Researcher: The target is an XkdX family protein from Limosilactobacillus: MFNRNILARLQQLQKQRQEQSFLNVQSLYNLGFPIDQYVQLGSVTAEQYKQITGKDYVEASTSTSAGASESTSTDASQA

The starting binder is a nanobody, numbered sequentially along its chain: QVQLQESGGGLVQAGGSLRLSCAASGSTISDYPMGWYRQAPGKQREFVAISDSRRTRYAGSVKGRFTISRDNAKNTVYLQMNSLEPEDTAVYYCNVFIGPFFYWGQGTQVTVSA

The two are predicted to dock like this:
Amino acid sequence: MFNRNILARLQQLQKQRQEQSFLNVQSLYNLGFPIDQYVQLGSVTAEQYKQITGKDYVEASTSTSAGASESTSTDASQA
Amino acid sequence: QVQLQESGGGLVQAGGSLRLSCAASGSTISDYPMGWYRQAPGKQREFVAISDSRRTRYAGSVKGRFTISRDNAKNTVYLQMNSLEPEDTAVYYCNVFIGPFFYWGQGTQVTVSA
């Protein structure tokens, strides 16, 4: 049977690892590197991507919208 | 597991030059950002330079004096340090970003005397 103290410790370690992942990817972005690939790899979430960049994450497979109207939902952040 | 080994540190007079090397083993570095950081006594570790296959960035305090380069055939990144000043005295660390983690070497001491 899993000890409650061990479970709490494991949850704390997981939170620390996720925070370190966020901080590491943020530091790379602040150095001028794109970080889209780290969302694709699962290193950060799309929400964390927005927190770091100020932009919504957009999958590369959703490239340019055919009518340009589909990009309006993220219009201010699209380049 | 990737391992990084720095070398090339030492004592140099102000105005001099040093070239640091960071040899990687356990992984090919050509696809990953690698960088140099330094930590002077009593200070926090600070960014110096970073490079991947397409881009290079420098801290403002070293731009124009330091050059990062890569030799993918030797799985090694370099830091050429010119016009050294006493303020450049620090332990210099190499790292590699293999997402989402940085992996660090043990560091090499650089001491710049007046």

How does it sit?

Modeller: All structures and outcomes here come from computation, not measurement. The binder's Pro33 (CDR1), Phe47 (framework), and Ile50, Asp52, Arg55 and Arg57 (CDR2) gather around the target's Leu28, Leu31, Phe33 and Pro34. In CDR3, Phe97, Pro100 and Phe102 meet the target's helical Asn24 and its surroundings.

Researcher: The first step is P33W+D52F. Both old residues touch target Phe33, and the proline also meets Leu28. Is the variant predicted to bind worse?

Modeller: Yes, far worse. No reliable pose emerges, perhaps because two large rings crowd this patch.

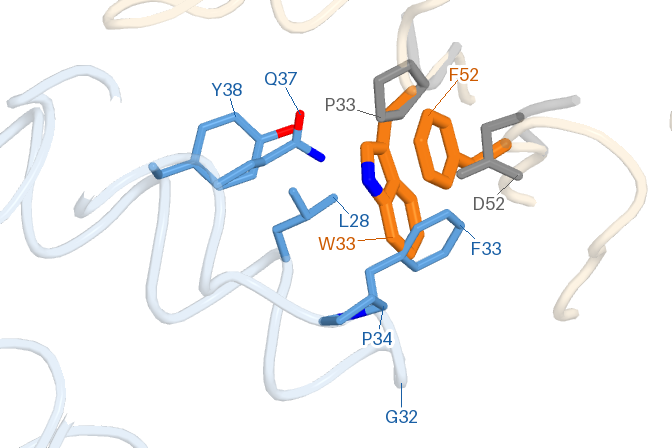
P33W+D52F overlaid on the earlier pose near target Leu28 and Phe33, with old side chains gray, new ones orange and target residues blue. Only one of the repeated predictions is pictured each time, with dashes for its possible hydrogen bonds; only those that persist from model to model count as bonds in the text.

Researcher: P33Y+R55F changes that proline and Arg55, which lies against target Phe33 and Pro34. What is the expected affinity change?

Modeller: A large decrease, with no dependable placement. Binder position 33 may lack room for an aromatic, though neither step isolates it.

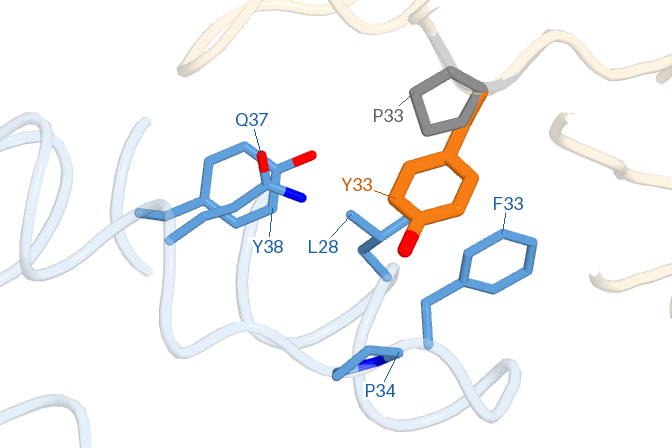
P33Y overlaid on the earlier pose near target Leu28, Phe33 and Pro34.

Researcher: D52M+R55S replaces two CDR2 contacts with target Phe33. Harmful or helpful?

Modeller: Harmful, by the prediction. The pose is uncertain, but serine may be too short to cover the ring as arginine does.

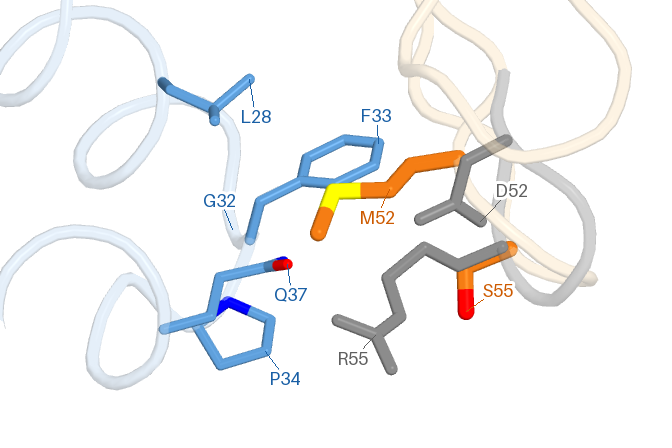
D52M+R55S overlaid on the earlier pose near target Phe33 and Pro34.

Researcher: Next is S51R+R57K+P100T. Ser51 grazes target Phe33, Arg57 hydrogen-bonds to target Leu31's backbone, and Pro100 touches target Ser21 and Ser43 while its backbone bonds to Asn24. True or false: this would favor binding.

Modeller: False; it is predicted to disfavor binding. With no trustworthy pose, the cause stays open.

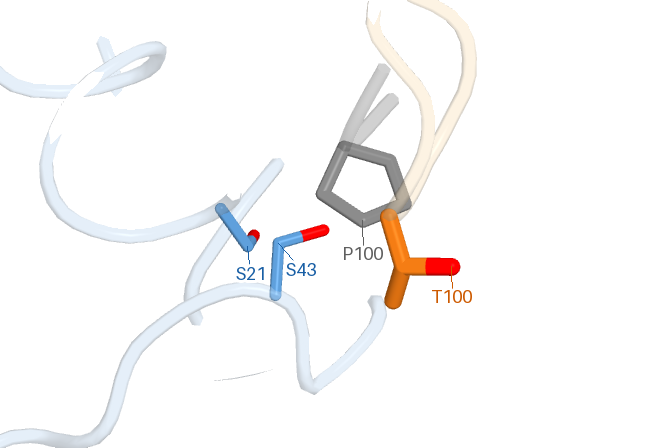
P100T beside target Ser21 and Ser43.

Researcher: D52I+F102I alters contacts with target Phe33 and Asn24, respectively. Beneficial, detrimental or neutral?

Modeller: Strongly detrimental in the model, and the binder finds no clear seat. Branched aliphatic side chains may fit poorly at either position.

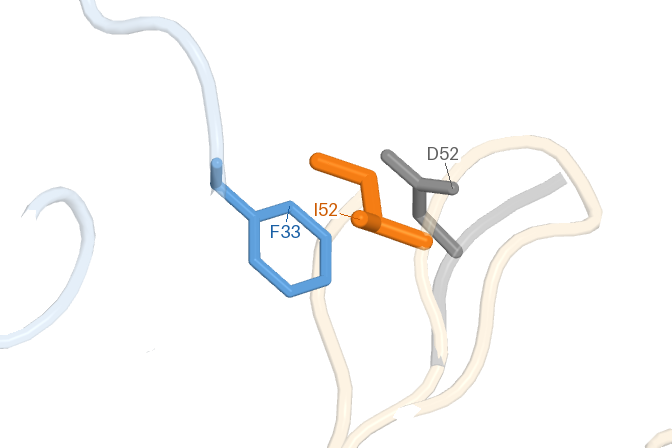
D52I overlaid on the earlier pose beside target Phe33.

Researcher: R57K+F97Y changes the arginine bonded to target Leu31 and the ring against target Asn24, Leu28 and Tyr38. Is the binder likely to be stickier?

Modeller: No, likely far less sticky, with no convincing pose. Tyrosine might bury an unpartnered hydroxyl, but the lysine could also be responsible.

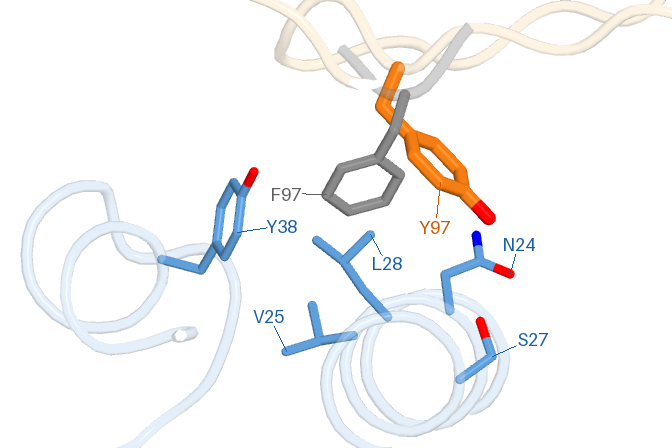
F97Y overlaid on the earlier pose near target Asn24, Leu28 and Tyr38.

Researcher: In R55H+F101D, Arg55 starts against target Phe33 and Pro34, while Phe101 only brushes target Asn24. Should we expect worse binding?

Modeller: No, better, so this becomes the best design so far. His55 keeps arginine's partners and Asp101 still just brushes Asn24, so the contacts don't explain the gain.

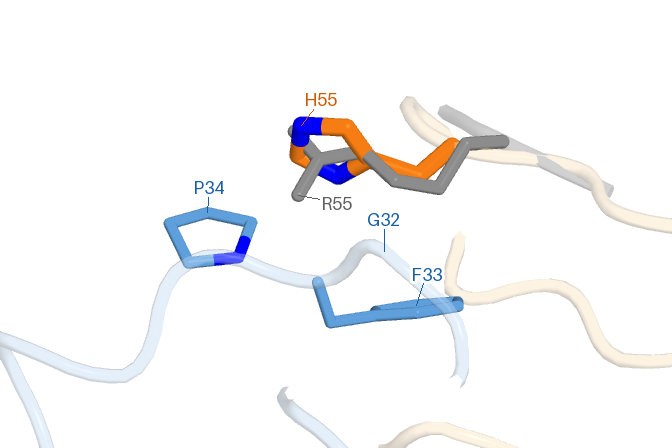
R55H beside target Phe33 and Pro34.

Researcher: On that design comes I29V+H55R+P100G. Ile29 has no lasting target contact, His55 covers target Phe33 and Pro34, and Pro100 meets target Ser21, Asn24 and Ser43. What happens to predicted affinity?

Modeller: It increases, and these swaps carry forward. Val29 makes no steady contact, and Arg55 resumes its packing. Gly100 touches the target only lightly, but Asp101 gains a hydrogen bond to target Asn24. Glycine's flexibility may let CDR3 settle differently, though its contribution isn't isolated.

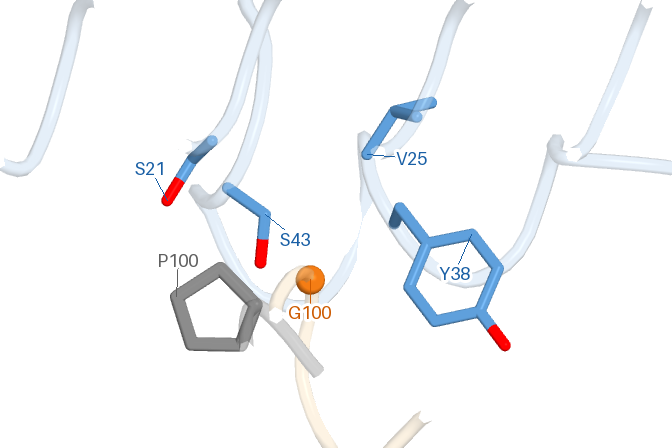
P100G near target Ser21, Val25, Tyr38 and Ser43.

Researcher: R57K+G100R replaces Arg57, which packs and bonds at target Leu31, and Gly100, which skims target Ser21, Asn24, Val25, Tyr38 and Ser43. Does the model find it harmful or helpful?

Modeller: Very harmful, leaving no credible pose. Arginine may be too large for glycine's space, though Lys57 is again a suspect.

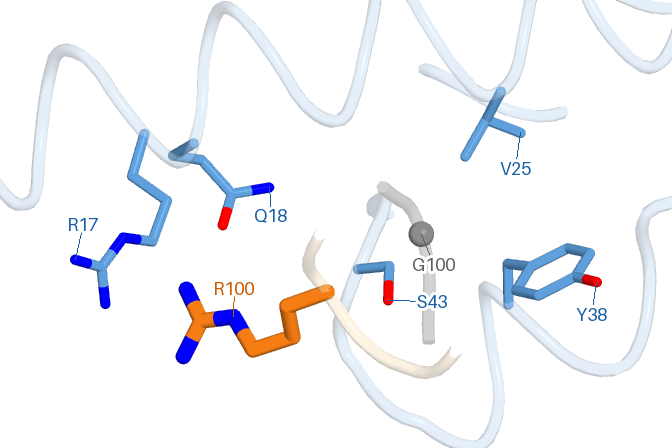
G100R overlaid on the earlier pose near target Arg17, Val25 and Tyr38.

Researcher: T56E+G100A+D101F changes that glycine, Thr56, which has no steady contact, and Asp101, which hydrogen-bonds to target Ser21 and Asn24. True or false: this beats the best design so far.

Modeller: False; predicted binding is about the same, so it isn't kept. Glu56 stays uninvolved. Ala100 touches target Ser21 and bonds to Asn24 through its backbone, while Phe101 lies against target Arg17 and Gln20. These may offset losing the aspartate's bonds and Gly99's backbone bond to target Ser43.

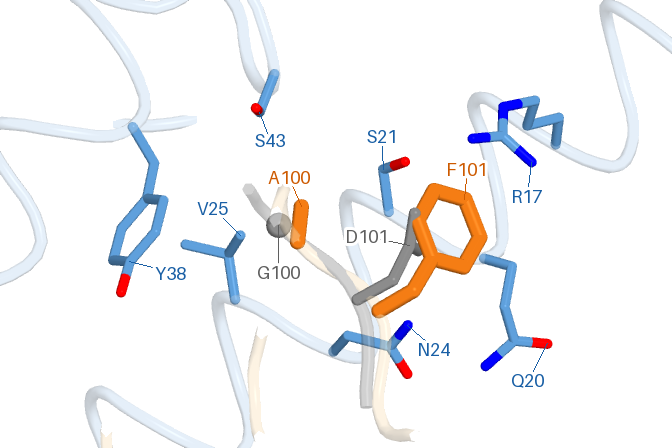
G100A+D101F near target Arg17, Gln20, Ser21 and Asn24.

Researcher: R57V+G99Y replaces the arginine at target Leu31 and the glycine bonded to target Ser43. Which label fits?

Modeller: Detrimental, by a wide predicted margin, and the pose is unresolved. Glycine permits close approaches and backbone angles that tyrosine may not.

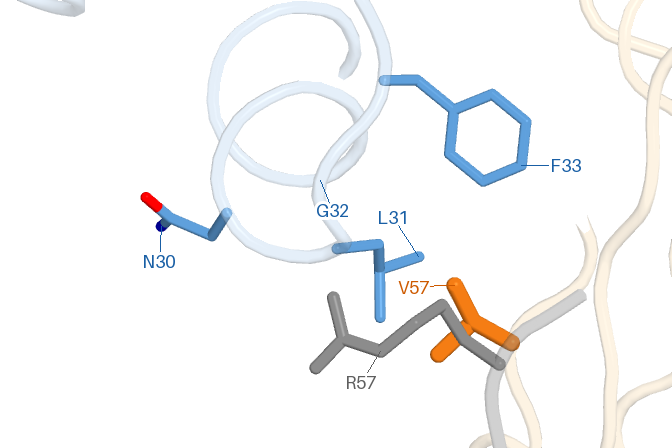
R57V near target Leu31, Gly32 and Phe33.

Researcher: R55H+G100Y changes the arginine on target Phe33 and Pro34 and the glycine near target Ser21. Likely stickier?

Modeller: No, likely much less sticky. His55 keeps those partners. Tyr100 reaches target Arg17, Ser21 and Ser43, with a backbone bond to Asn24, and Arg57 and Phe102 add packing. However, Asp101 loses its bond to target Asn24. Since histidine was tolerated earlier, tyrosine's bulk is the likelier problem.

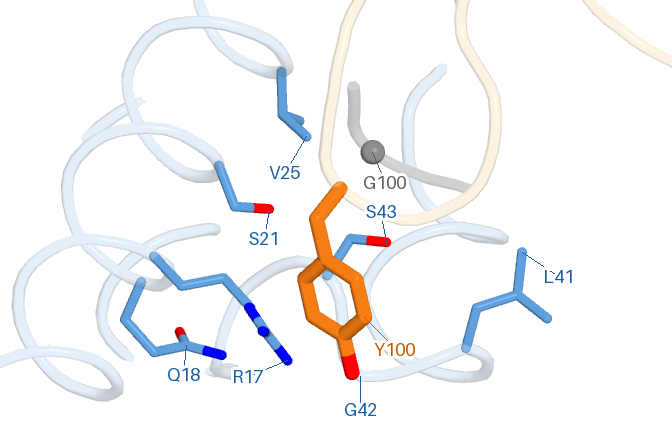
G100Y near target Arg17, Ser21 and Ser43.

Researcher: R57F+F102T replaces the residues against target Leu31 and Asn24, respectively. Is it predicted to bind worse?

Modeller: Yes, worse. Phe57 shifts to target Gly32 and Phe33, and Thr102 and Gly100's backbone bond to target Asn24. Yet Asp101 loses its bond there, and Phe97 leaves target Val25 and Tyr38. That lost packing may outweigh the gains.

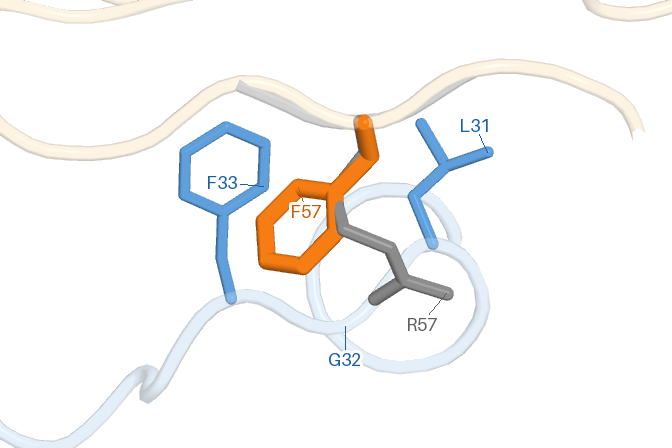
R57F near target Leu31, Gly32 and Phe33, with the old binder overlaid on the new pose.

Researcher: G99W+D101T+F102S changes CDR3 residues that meet target Ser43, Ser21 and Asn24. What affinity change is expected?

Modeller: A large decrease, without a reliable pose. Tryptophan may crowd the loop while serine gives up a ring's packing surface.

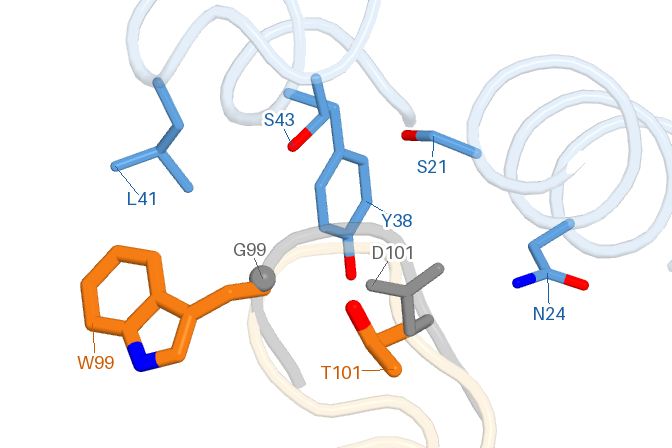
G99W+D101T near target Ser21, Asn24 and Ser43.

Researcher: F97M+F102D removes two rings. Phe97 touches target Asn24, Val25, Leu28 and Tyr38, and Phe102 touches target Asn24. Helpful or harmful?

Modeller: Very harmful, as modelled. Both replacements keep those partners, and Gly100's backbone bonds to target Asn24. But Asp101's bond there goes, as does binder Pro33's contact with target Phe33. Broad, rigid rings may support the interface better than a flexible chain and a small acid.

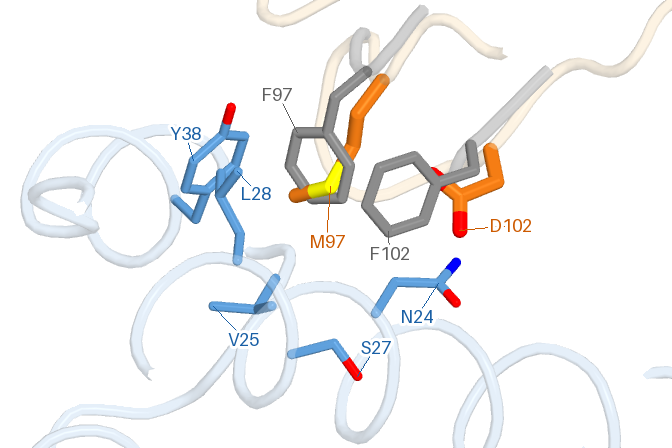
F97M+F102D near target Asn24, Val25, Leu28 and Tyr38.

Researcher: R55D+D101E+F102I changes the packing on target Phe33 and Pro34, the bonds to target Ser21 and Asn24, and the ring beside Asn24. True or false: this would favor binding.

Modeller: False; predicted binding weakens. Asp55 only grazes target Phe33, and Glu101 makes neither bond. Ile102 still touches target Asn24, where Gly100 gains a backbone bond. Arg57 picks up target Phe33 as binder Pro33 loses it. Asp55 may be too short and Glu101 too long.

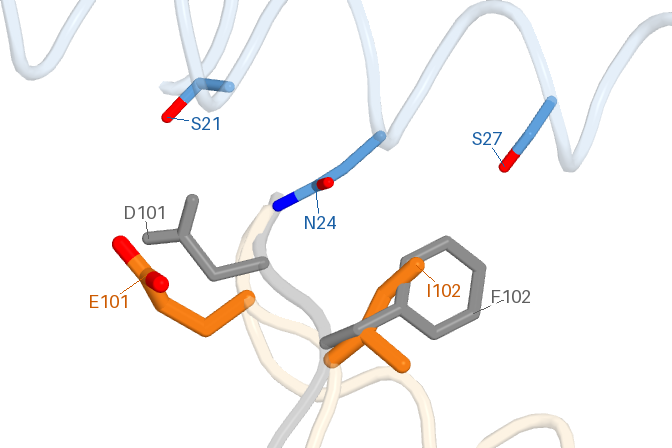
D101E+F102I near target Ser21, Asn24 and Ser27.

Researcher: R57S+F97T+G100H replaces the arginine at target Leu31, the ring on target Leu28 and Tyr38, and the glycine near target Ser21. Beneficial, detrimental or neutral?

Modeller: Predicted to be strongly detrimental, with no settled pose. Plausibly it removes useful bulk at 97 and adds unwanted bulk at 100.

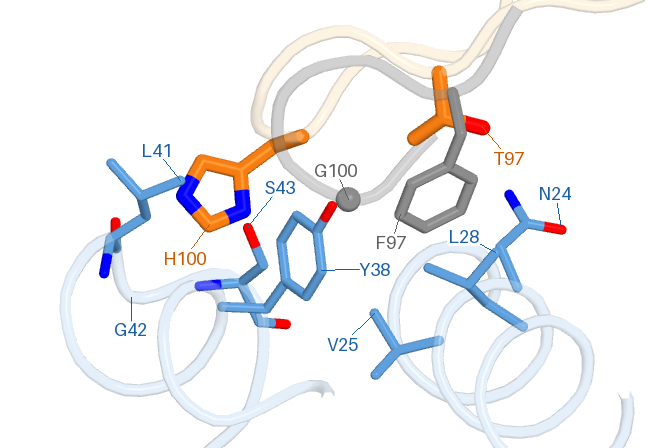
F97T+G100H overlaid on the earlier pose near target Val25, Leu28 and Tyr38.

Researcher: R57Q+F102W changes the arginine bonded to target Leu31 and the ring against target Asn24. Is it likely to be stickier?

Modeller: Yes, likely stickier, and both swaps are kept. Gln57 only brushes target Leu31, but Trp102 spans target Asn24, Leu28 and Leu31 and hydrogen-bonds to Ser27. Gly100 gains a backbone bond to target Asn24. Tryptophan's broad ring and NH donor plausibly suit this partly greasy, partly polar helix face, though neither swap appears alone.

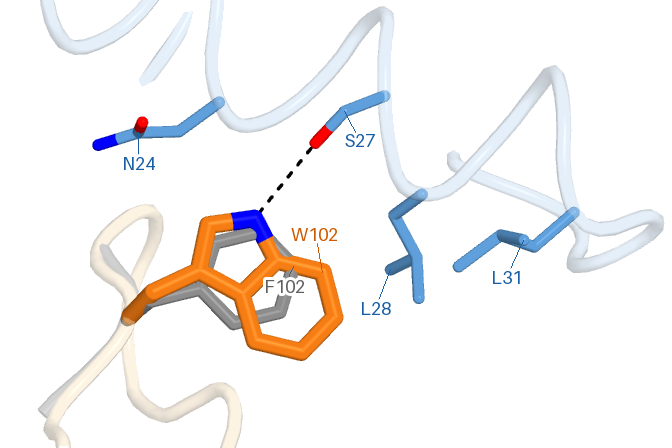
F102W against target Asn24, Ser27, Leu28 and Leu31.

Researcher: Which design is best overall?

Modeller: That last one, I29V+R57Q+P100G+F101D+F102W relative to the start: QVQLQESGGGLVQAGGSLRLSCAASGSTVSDYPMGWYRQAPGKQREFVAISDSRRTQYAGSVKGRFTISRDNAKNTVYLQMNSLEPEDTAVYYCNVFIGGDWYWGQGTQVTVSA

Its predicted binding is far better than the starting design's, with moderate confidence in the interface.

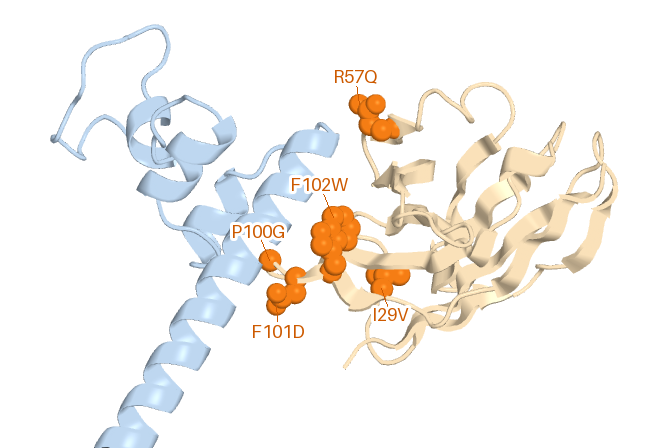
The final complex, target pale blue and binder pale orange, with side chains that differ from the start as orange spheres.

Researcher: What does this target want from a binder?

Modeller: The predictions favor covering target Leu28, Leu31, Phe33 and Pro34 with the binder's Pro33, Phe47, Ile50, Asp52 and arginine or histidine at 55. Arg57's hydrogen bond appears dispensable. In CDR3, they favor Phe97 against target Val25, Leu28 and Tyr38, and Trp102 along the helix, bonding to target Ser27. Between those rings, Gly99, a small residue at 100 and Asp101 supply hydrogen bonds to target Ser43 and Asn24, although Phe101 holds level in one combination.

The predictions argue against aromatics at binder position 33, larger hydrophobic residues at 52, short ones at 55, bulk at 99 or 100, and losing the ring at 97 or 102. Every step combines swaps, so these preferences remain inferences.